The target is a thioesterase domain-containing protein from Actinomycetes.

Target sequence: MTGQDAARTSYRRRIEHVDTDASGVVHFSRYVSLMEAAALEHLEDRGAGLTHFLDAGADLVVTSLRVSYLRSAVYRDVVVGTVDIGHVGAAQFRLVVALSRENGDGSRSRLTDGFLTFASVHPVERTALPLPVAGRLLLRGLSSDAGHSTAREGRFPTAGRGGTGHGATR

Starting binder sequence: MTITLNLSKGDERVRVRIDREDGRVTVDVKVIVSDTAFAPTINLAKVADVVASGREDVLSNPDELAALLGVDSVEIEA

Computed backbone of the complex, before any changes:
């Protein structure tokens, strides 16, 4: 990725003292929480966020994630998030998220990358629900897949939904 | 080097895999589905951040991990 895709940047945050553990040094221990915030804000900006799903009777929760940690962020770093919508299933969907630090020369240094899988759940009972139909259609229309389930979402294998081999690896 | 942790809190089960390779840390966290799918009360993002930053002596101590993660128990897979 050449880093030219500023159109996919949907989240910017300067690291403040409240975001750091001890006196504002070196370790930013909330990387995945920031990735989740970036993901949800990306969707919110496009009308397919948590507000839409709650209004339609569903909450979103993270049920799986994978994250590679490459570099640390520190107090006063400006962190940017880039988000792609990957696979959109019947009751869950995956967002591919990367966090980067904006450097003084305008370049970016990658901090983390990975994916988050969000599942649709009843807001009170916390049981699985199908994605509300309108929300699912919005997500599919926003997906880089554009209605096709080919390689654009496929940096990661689709989880085996409904398959008998779902828990096959111990 | 790969470490696999199995977290238990009540009936909830979460599997964590930590791969440390070439100065890079990759963490995979997922809810283990049993008979029903439901929202976990275990915070997967917190789990990922804690284990990614954890020292080796902490990551090999099930009781200390359980306390840090706010879960009932941790089993480290051999």
């Amino acid at each position: 990725m050449t880093g030219q895709d500023a159109a996919r940047t949907s989240y910017r945050r300067r690291i403040e003292h409240v975001d750091t553990d001890a006196s504002g040094v070196v370790h930013f221990s909330r990387y995945v929480s920031l990735m989740e915030a970036a993901a949800l804000e990306h969707l919110e900006d496009r009308g397919a966020g948590l507000t839409h799903f709650l209004d339609a009777g569903a909450d979103l929760v993270v049920t799986s994630l994978r994250v590679s940690y490459l570099r640390s962020a520190v107090y006063r770093d400006v962190v940017v998030g880039t988000v792609d919508i990957g696979h959109v299933g019947a009751a869950q969907f995956r967002l591919v998220v990367a966090l980067s630090r904006e450097n003084g020369d305008g370049s970016r240094s990658r901090l983390t990358d990975g994916f988050l899988t969000f599942a649709s759940v009843h807001p009170v009972e916390r049981t699985a629900l199908p994605l509300p139909v309108a929300g699912r259609l919005l997500l599919r229309g926003l997906s880089s897949d554009a209605g096709h389930s080919t390689a654009r979402e496929g940096r990661f294998p689709t989880a085996g939904r409904g398959g008998t081999g779902h828990g096959a690896t111990r | 080097m790969t470490i696999t942790l199995n977290l238990s809190k009540g009936d909830e089960r979460v599997r964590v895999r930590i791969d440390r390779e070439d100065g890079r840390v990759t963490v995979d966290v997922k809810v283990i589905v049993s008979d029903t799918a439901f929202a976990p009360t275990i915070n997967l993002a917190k789990v990922a951040d804690v284990v990614a930053s954890g020292r080796e002596d902490v990551l090999s101590n099930p009781d200390e991990l359980a306390a840090l993660l706010g879960v009932d128990s941790v089993e480290i897979e051999a």

All structures and outcomes here are computed, and none has been checked by experiment.

## Round 1

Together, the binder mutations Val27→Ser, Ala37→Leu and Asp49→Asn are predicted to be severely damaging, so the starting design remains the parent. On the binder's first helix, Asp49 hydrogen-bonds to the backbone of target Tyr31 and Val32, and to target Tyr69. Asn loses these bonds and reaches the backbone of target Ser29 instead, perhaps because an amide suits backbone NH groups less well than a carboxylate does. Binder Ser27 keeps its backbone bond to target Val67 but loses valine's contact with target Tyr69.

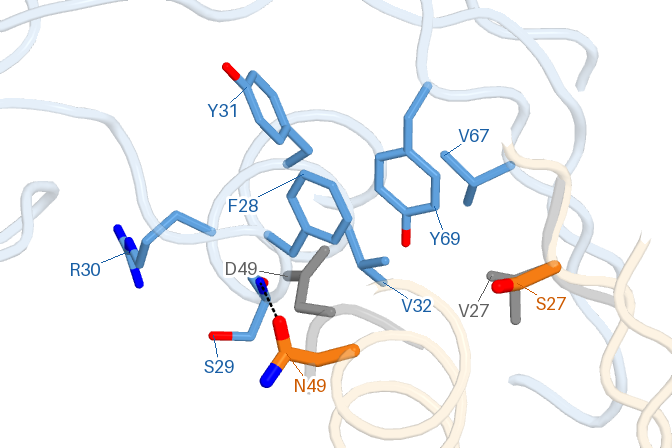
Asp49→Asn and Val27→Ser near target Ser29, Tyr31, Val32, Val67 and Tyr69, with old side chains gray, new ones orange and target residues blue. Each close-up shows one of several predicted models, with close polar atoms joined by dashes; the text goes by what most predictions agree on, which may be fewer bonds.

## Round 2

Val25→Arg, Ile32→Phe and Ala45→Ile leave predicted affinity about level, and the parent stays. Binder position 25, on the third strand, holds target Tyr69 through a backbone bond that arginine also makes. Binder Ile45 still touches target Val32 and adds Glu36, while binder position 32 has no lasting contact.

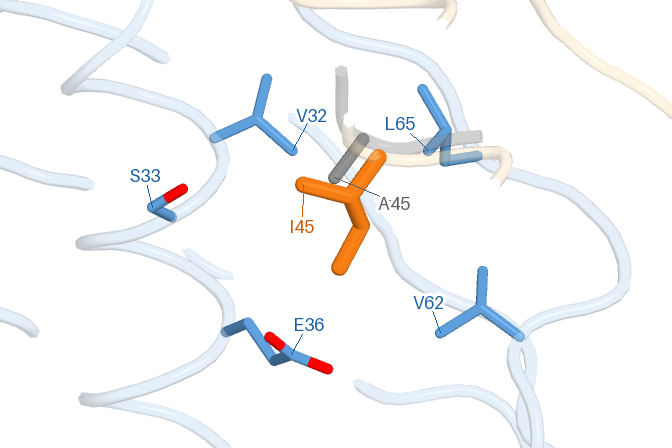
Ala45→Ile beside target Val32, Ser33 and Glu36.

## Round 3

Arg15→Lys, Thr26→Val, Phe38→Arg and Leu44→Tyr give a poorer predicted binder and are dropped. Binder Val26 lacks the hydroxyl that bonded to target Ser68, one possible cost. On the binder helix, Tyr44 retains leucine's contacts with target Val62 and Thr63 and adds Leu65, so lost contact there is not the explanation.

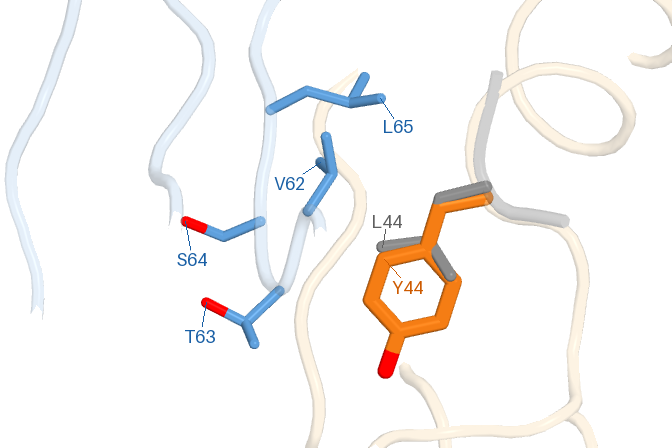
Leu44→Tyr alongside target Val62 through Leu65.

## Round 4

With Val25→Leu, Asp28→Glu, Val29→Pro and Pro40→Phe, predicted affinity decreases sharply, and the set is discarded. The model cannot place this binder reliably, so its contacts cannot be read. Proline is the chemical suspect: binder residue 29 pairs its backbone with target Leu65, and proline has no NH to donate.

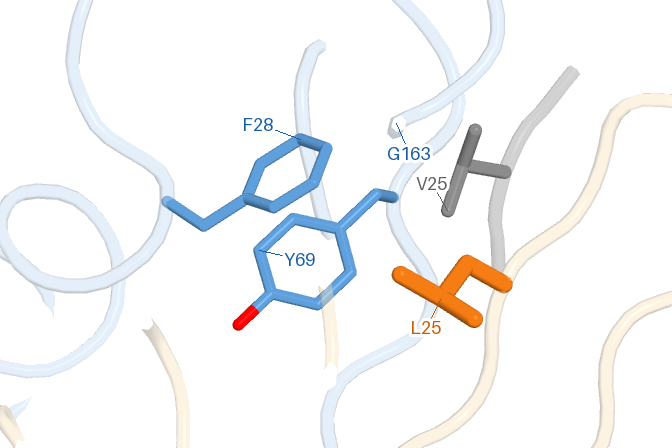
Val25→Leu with target Phe28, Tyr69 and Gly163.

## Round 5

Arg24→Lys, Leu44→Asn and Asp49→Val are expected to hurt badly, leaving the parent in place. Binder Val49 touches target Ser29 and Val32, but its hydrocarbon side chain cannot replace aspartate's hydrogen bonds. Binder Asn44 gains a bond to the backbone of target Val62 while losing target Thr63, and the whole binder shifts.

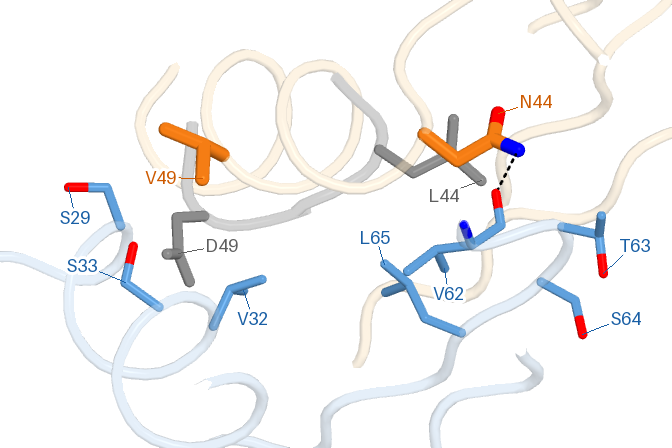
Asp49→Val and Leu44→Asn near target Ser29, Val32, Val62 and Thr63.

## Round 6

Val25→Thr, Val29→Ala, Asn43→Asp and Asn61→Asp are predicted to be advantageous, and all four enter the new parent. Binder Thr25 and Ala29 preserve the backbone bonds and contacts with target Tyr69 and Leu65, respectively, and binder Leu44 gains target Ser64. A smaller residue 29 may let the strand settle more comfortably, but the contacts do not clearly explain the gain. Binder Asp43 even sits near the like-charged target Glu36, and binder Asp61 makes no lasting contact.

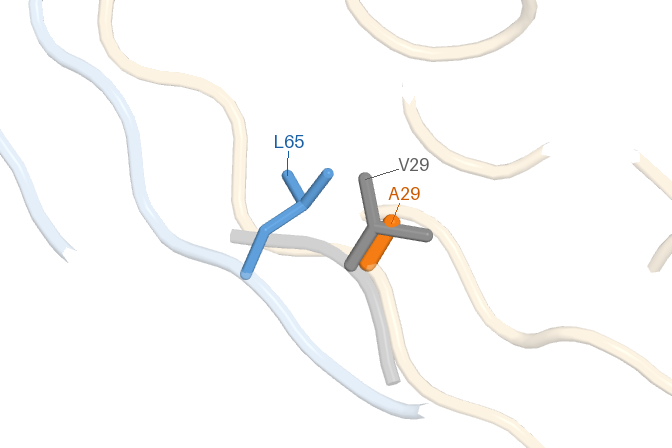
Val29→Ala next to target Leu65.

## Round 7

Thr26→Leu, Leu44→Gln, Ala45→Ser and Asp49→Thr make a far poorer predicted binder and are rejected. Binder Thr49 touches only target Ser29, losing the whole aspartate network, and binder Leu26 cannot hydrogen-bond to target Ser68. Binder Gln44 trades target Val62, Thr63 and Ser64 for Leu65, while binder Ser45 only grazes target Val32. Polar side chains may fit this greasy patch poorly.

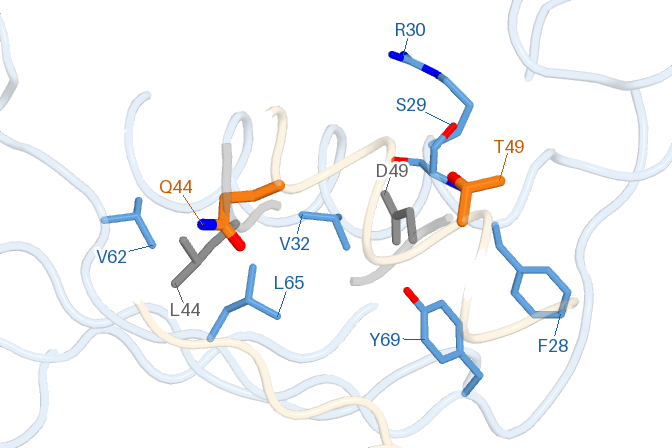
Asp49→Thr and Leu44→Gln among target Ser29, Val32, Val62, Leu65 and Tyr69.

## Round 8

After Val27→Ile, Phe38→Tyr, Ala39→Val and Ala45→Asp, predicted affinity decreases steeply, so none is kept. In the binder loop, Val39 loses alanine's backbone bond to target Arg126, and Tyr38 leaves target Thr127. Binder Ile27 loses target Tyr69, and binder Asp45 brings a negative charge close to target Glu36. Any of these could contribute.

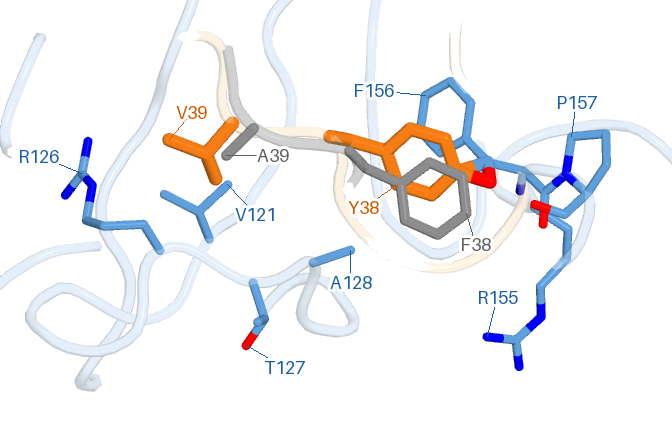
Phe38→Tyr and Ala39→Val near target Val121, Arg126, Thr127 and Ala128, with the old binder laid onto the new pose.

## Round 9

Val31→Arg, Thr36→Gly and Ala37→Ile are expected to help, and this design becomes the parent. Binder Arg31 keeps the strand pairing with target Thr63 and adds a hydrogen bond to the backbone of target Val62, which valine's side chain cannot make. Binder Gly36 and Ile37 only brush the target, but their loop's contacts change, possibly through glycine's flexibility. Binder Phe38 now lies against target Thr63 and Val121 and bonds to Arg126, while binder Ala39 withdraws from target Val61 and Val121.

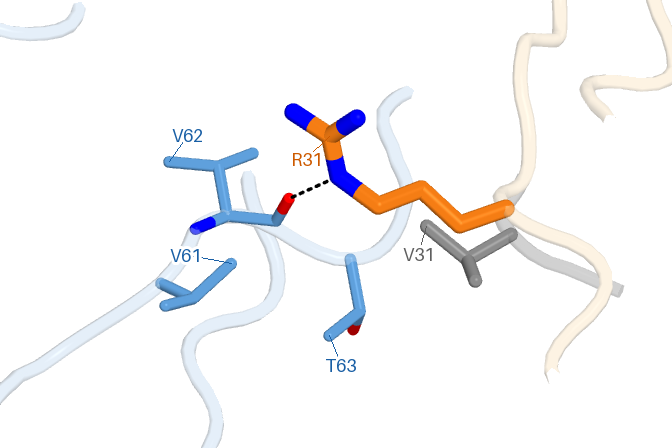
Val31→Arg beside target Val61, Val62 and Thr63.

## Round 10

The combination of Arg24→Ala, Ala29→Phe and Asp49→Pro is predicted to be damaging and is set aside. Binder Pro49 touches target Phe28 and Ser29 but forms none of aspartate's hydrogen bonds. Binder Phe29 still pairs with target Leu65, yet nearby binder Val27 and Lys30 lose target Tyr69 and Ser64, which may reflect crowding by the ring.

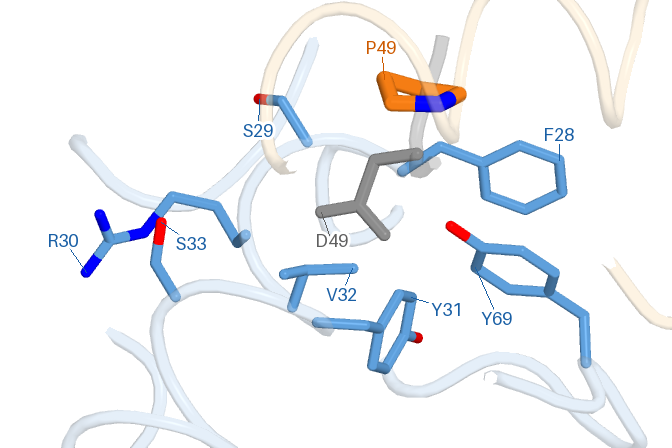
Asp49→Pro near target Phe28 through Ser33 and Tyr69.

## Round 11

Arg24→Ile, Asp28→Glu, Lys30→Glu and Phe38→Tyr are predicted to be tolerated, without displacing the parent. Binder Glu28 preserves the salt bridge to target Arg66, and binder Glu30 touches target Ser64 despite the charge reversal. Binder Tyr38 reproduces phenylalanine's contacts, so either ring seems to fit this version of the loop.

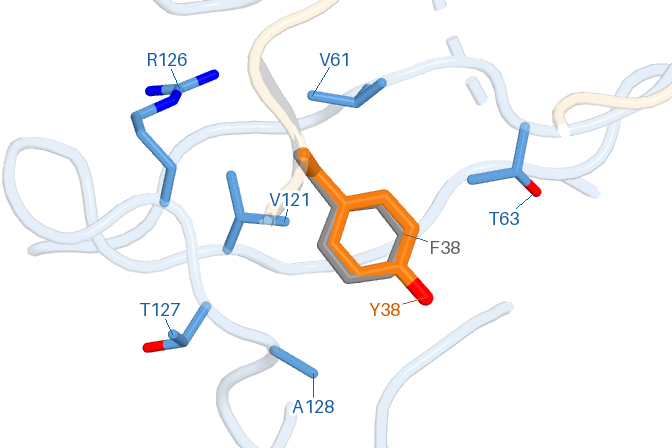
Phe38→Tyr with target Thr63, Val121, Arg126 and Ala128.

## Round 12

Predicted affinity decreases with Asp28→Gln, Ala29→Tyr and Ala45→Ile, and the parent is retained. Binder Gln28 loses the salt bridge to target Arg66, while binder Ile45 moves from target Val32 to Glu36 and Val62. Binder Phe38 also loses its bonds to target Arg126. As in round 10, a ring at binder position 29 accompanies Val27's loss of target Tyr69. Since Ile45 was accommodated in round 2, that ring is the likelier problem.

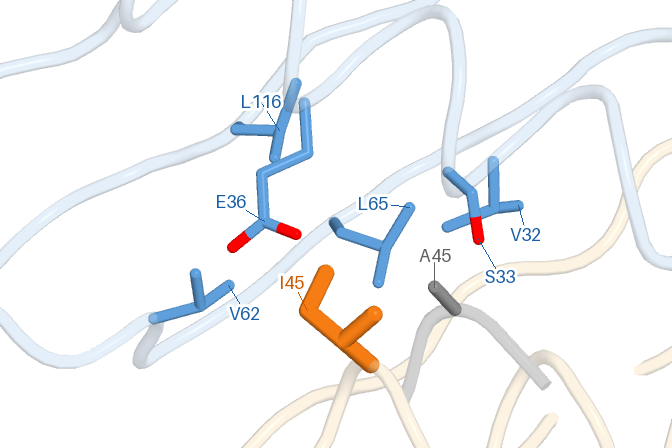
Ala45→Ile near target Val32, Glu36 and Val62.

## Round 13

Ile18→Val, Arg24→Val, Asp28→Glu and Lys30→Glu make no clear predicted difference and are not adopted. The binder's glutamates keep the contacts seen in round 11, and its residue 18 lies outside the interface. Binder Val24 gives up arginine's contact with target Leu70, suggesting that this contact matters little.

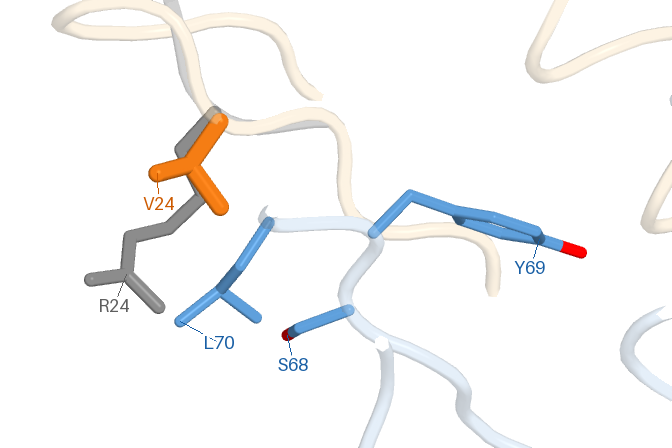
Arg24→Val beside target Ser68, Tyr69 and Leu70.

## Round 14

Thr25→Asp, Asp28→Phe, Ile37→Val and Pro40→Ala yield a comparable predicted binder, so the parent stands. Binder Asp25 keeps the backbone bond to target Tyr69, and binder Ala40 still touches target Val61. Binder Phe28 rests against target Arg66 without a salt bridge, so that bridge appears dispensable, although a new one between binder Arg24 and target Asp113 may compensate.

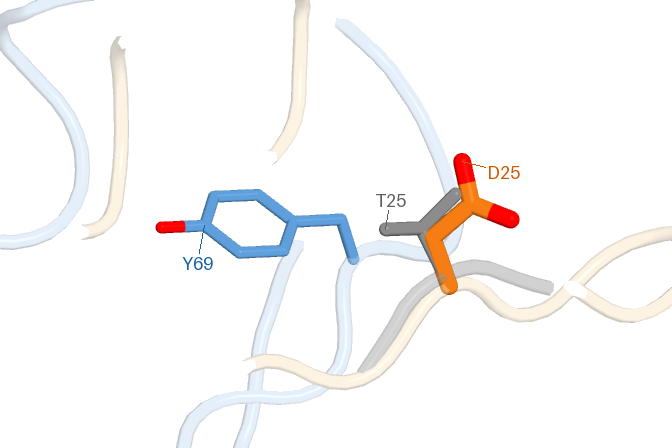
Thr25→Asp next to target Tyr69.

## Round 15

Arg24→Asn, Arg31→Leu, Ala39→Ile and Ala52→Thr are expected to hurt greatly and are not carried forward. Binder Leu31 keeps the pairing with target Thr63 but loses the bond to target Val62. Binder Ile39 presses against target Arg126, while binder Phe38 loses its bonds to that residue. As in round 8, a branched side chain at 39 may disturb the loop.

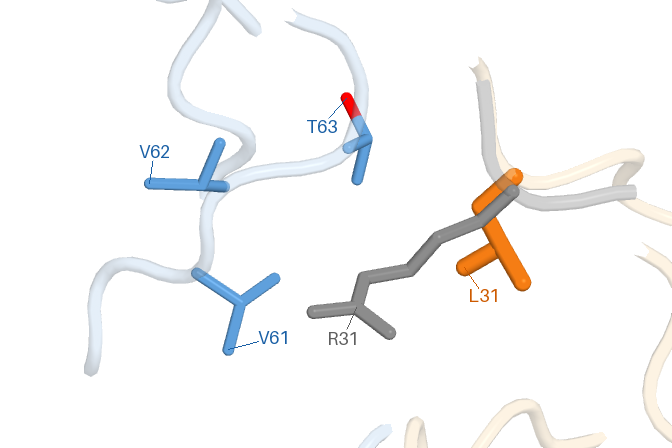
Arg31→Leu beside target Val61, Val62 and Thr63.

## What the target wants

The best design is the round 9 parent, which also carries the round 6 mutations and is a far better predicted binder than the start.

Final sequence: MTITLNLSKGDERVRVRIDREDGRTTVDAKRIVSDGIFAPTIDLAKVADVVASGREDVLSDPDELAALLGVDSVEIEA

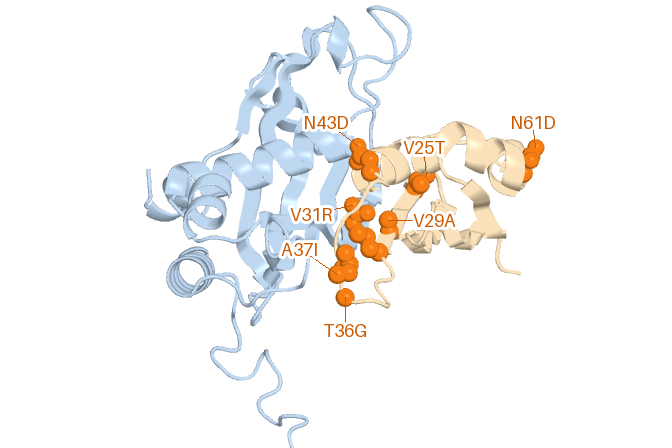
The final complex, with the target pale blue, the binder pale orange and side chains that differ from the start as orange spheres.

Mutations always came in groups, so preferences at single positions are inferences. The predictions favor a binder strand whose residues 25, 27, 29 and 31 pair with the backbone of target Tyr69, Val67, Leu65 and Thr63. On that strand they favor Thr26 for its hydroxyl, Val27 against target Tyr69, a small residue at 29, and Arg31 reaching the backbone of target Val62. Binder positions 24, 25, 28 and 30 are more permissive.

On the binder helix, the most consistent preference is Asp49, which bonds to target Tyr31, Val32 and Tyr69; every design replacing it fares worse. Nonpolar residues are favored at binder positions 44 and 45, with leucine at 44. In the binder loop, the predictions favor an aromatic ring at 38 against target Thr63 and Val121, followed by a small Ala39. They argue against proline or large rings at 29, branched side chains at 39, and a negative charge at 45 near target Glu36.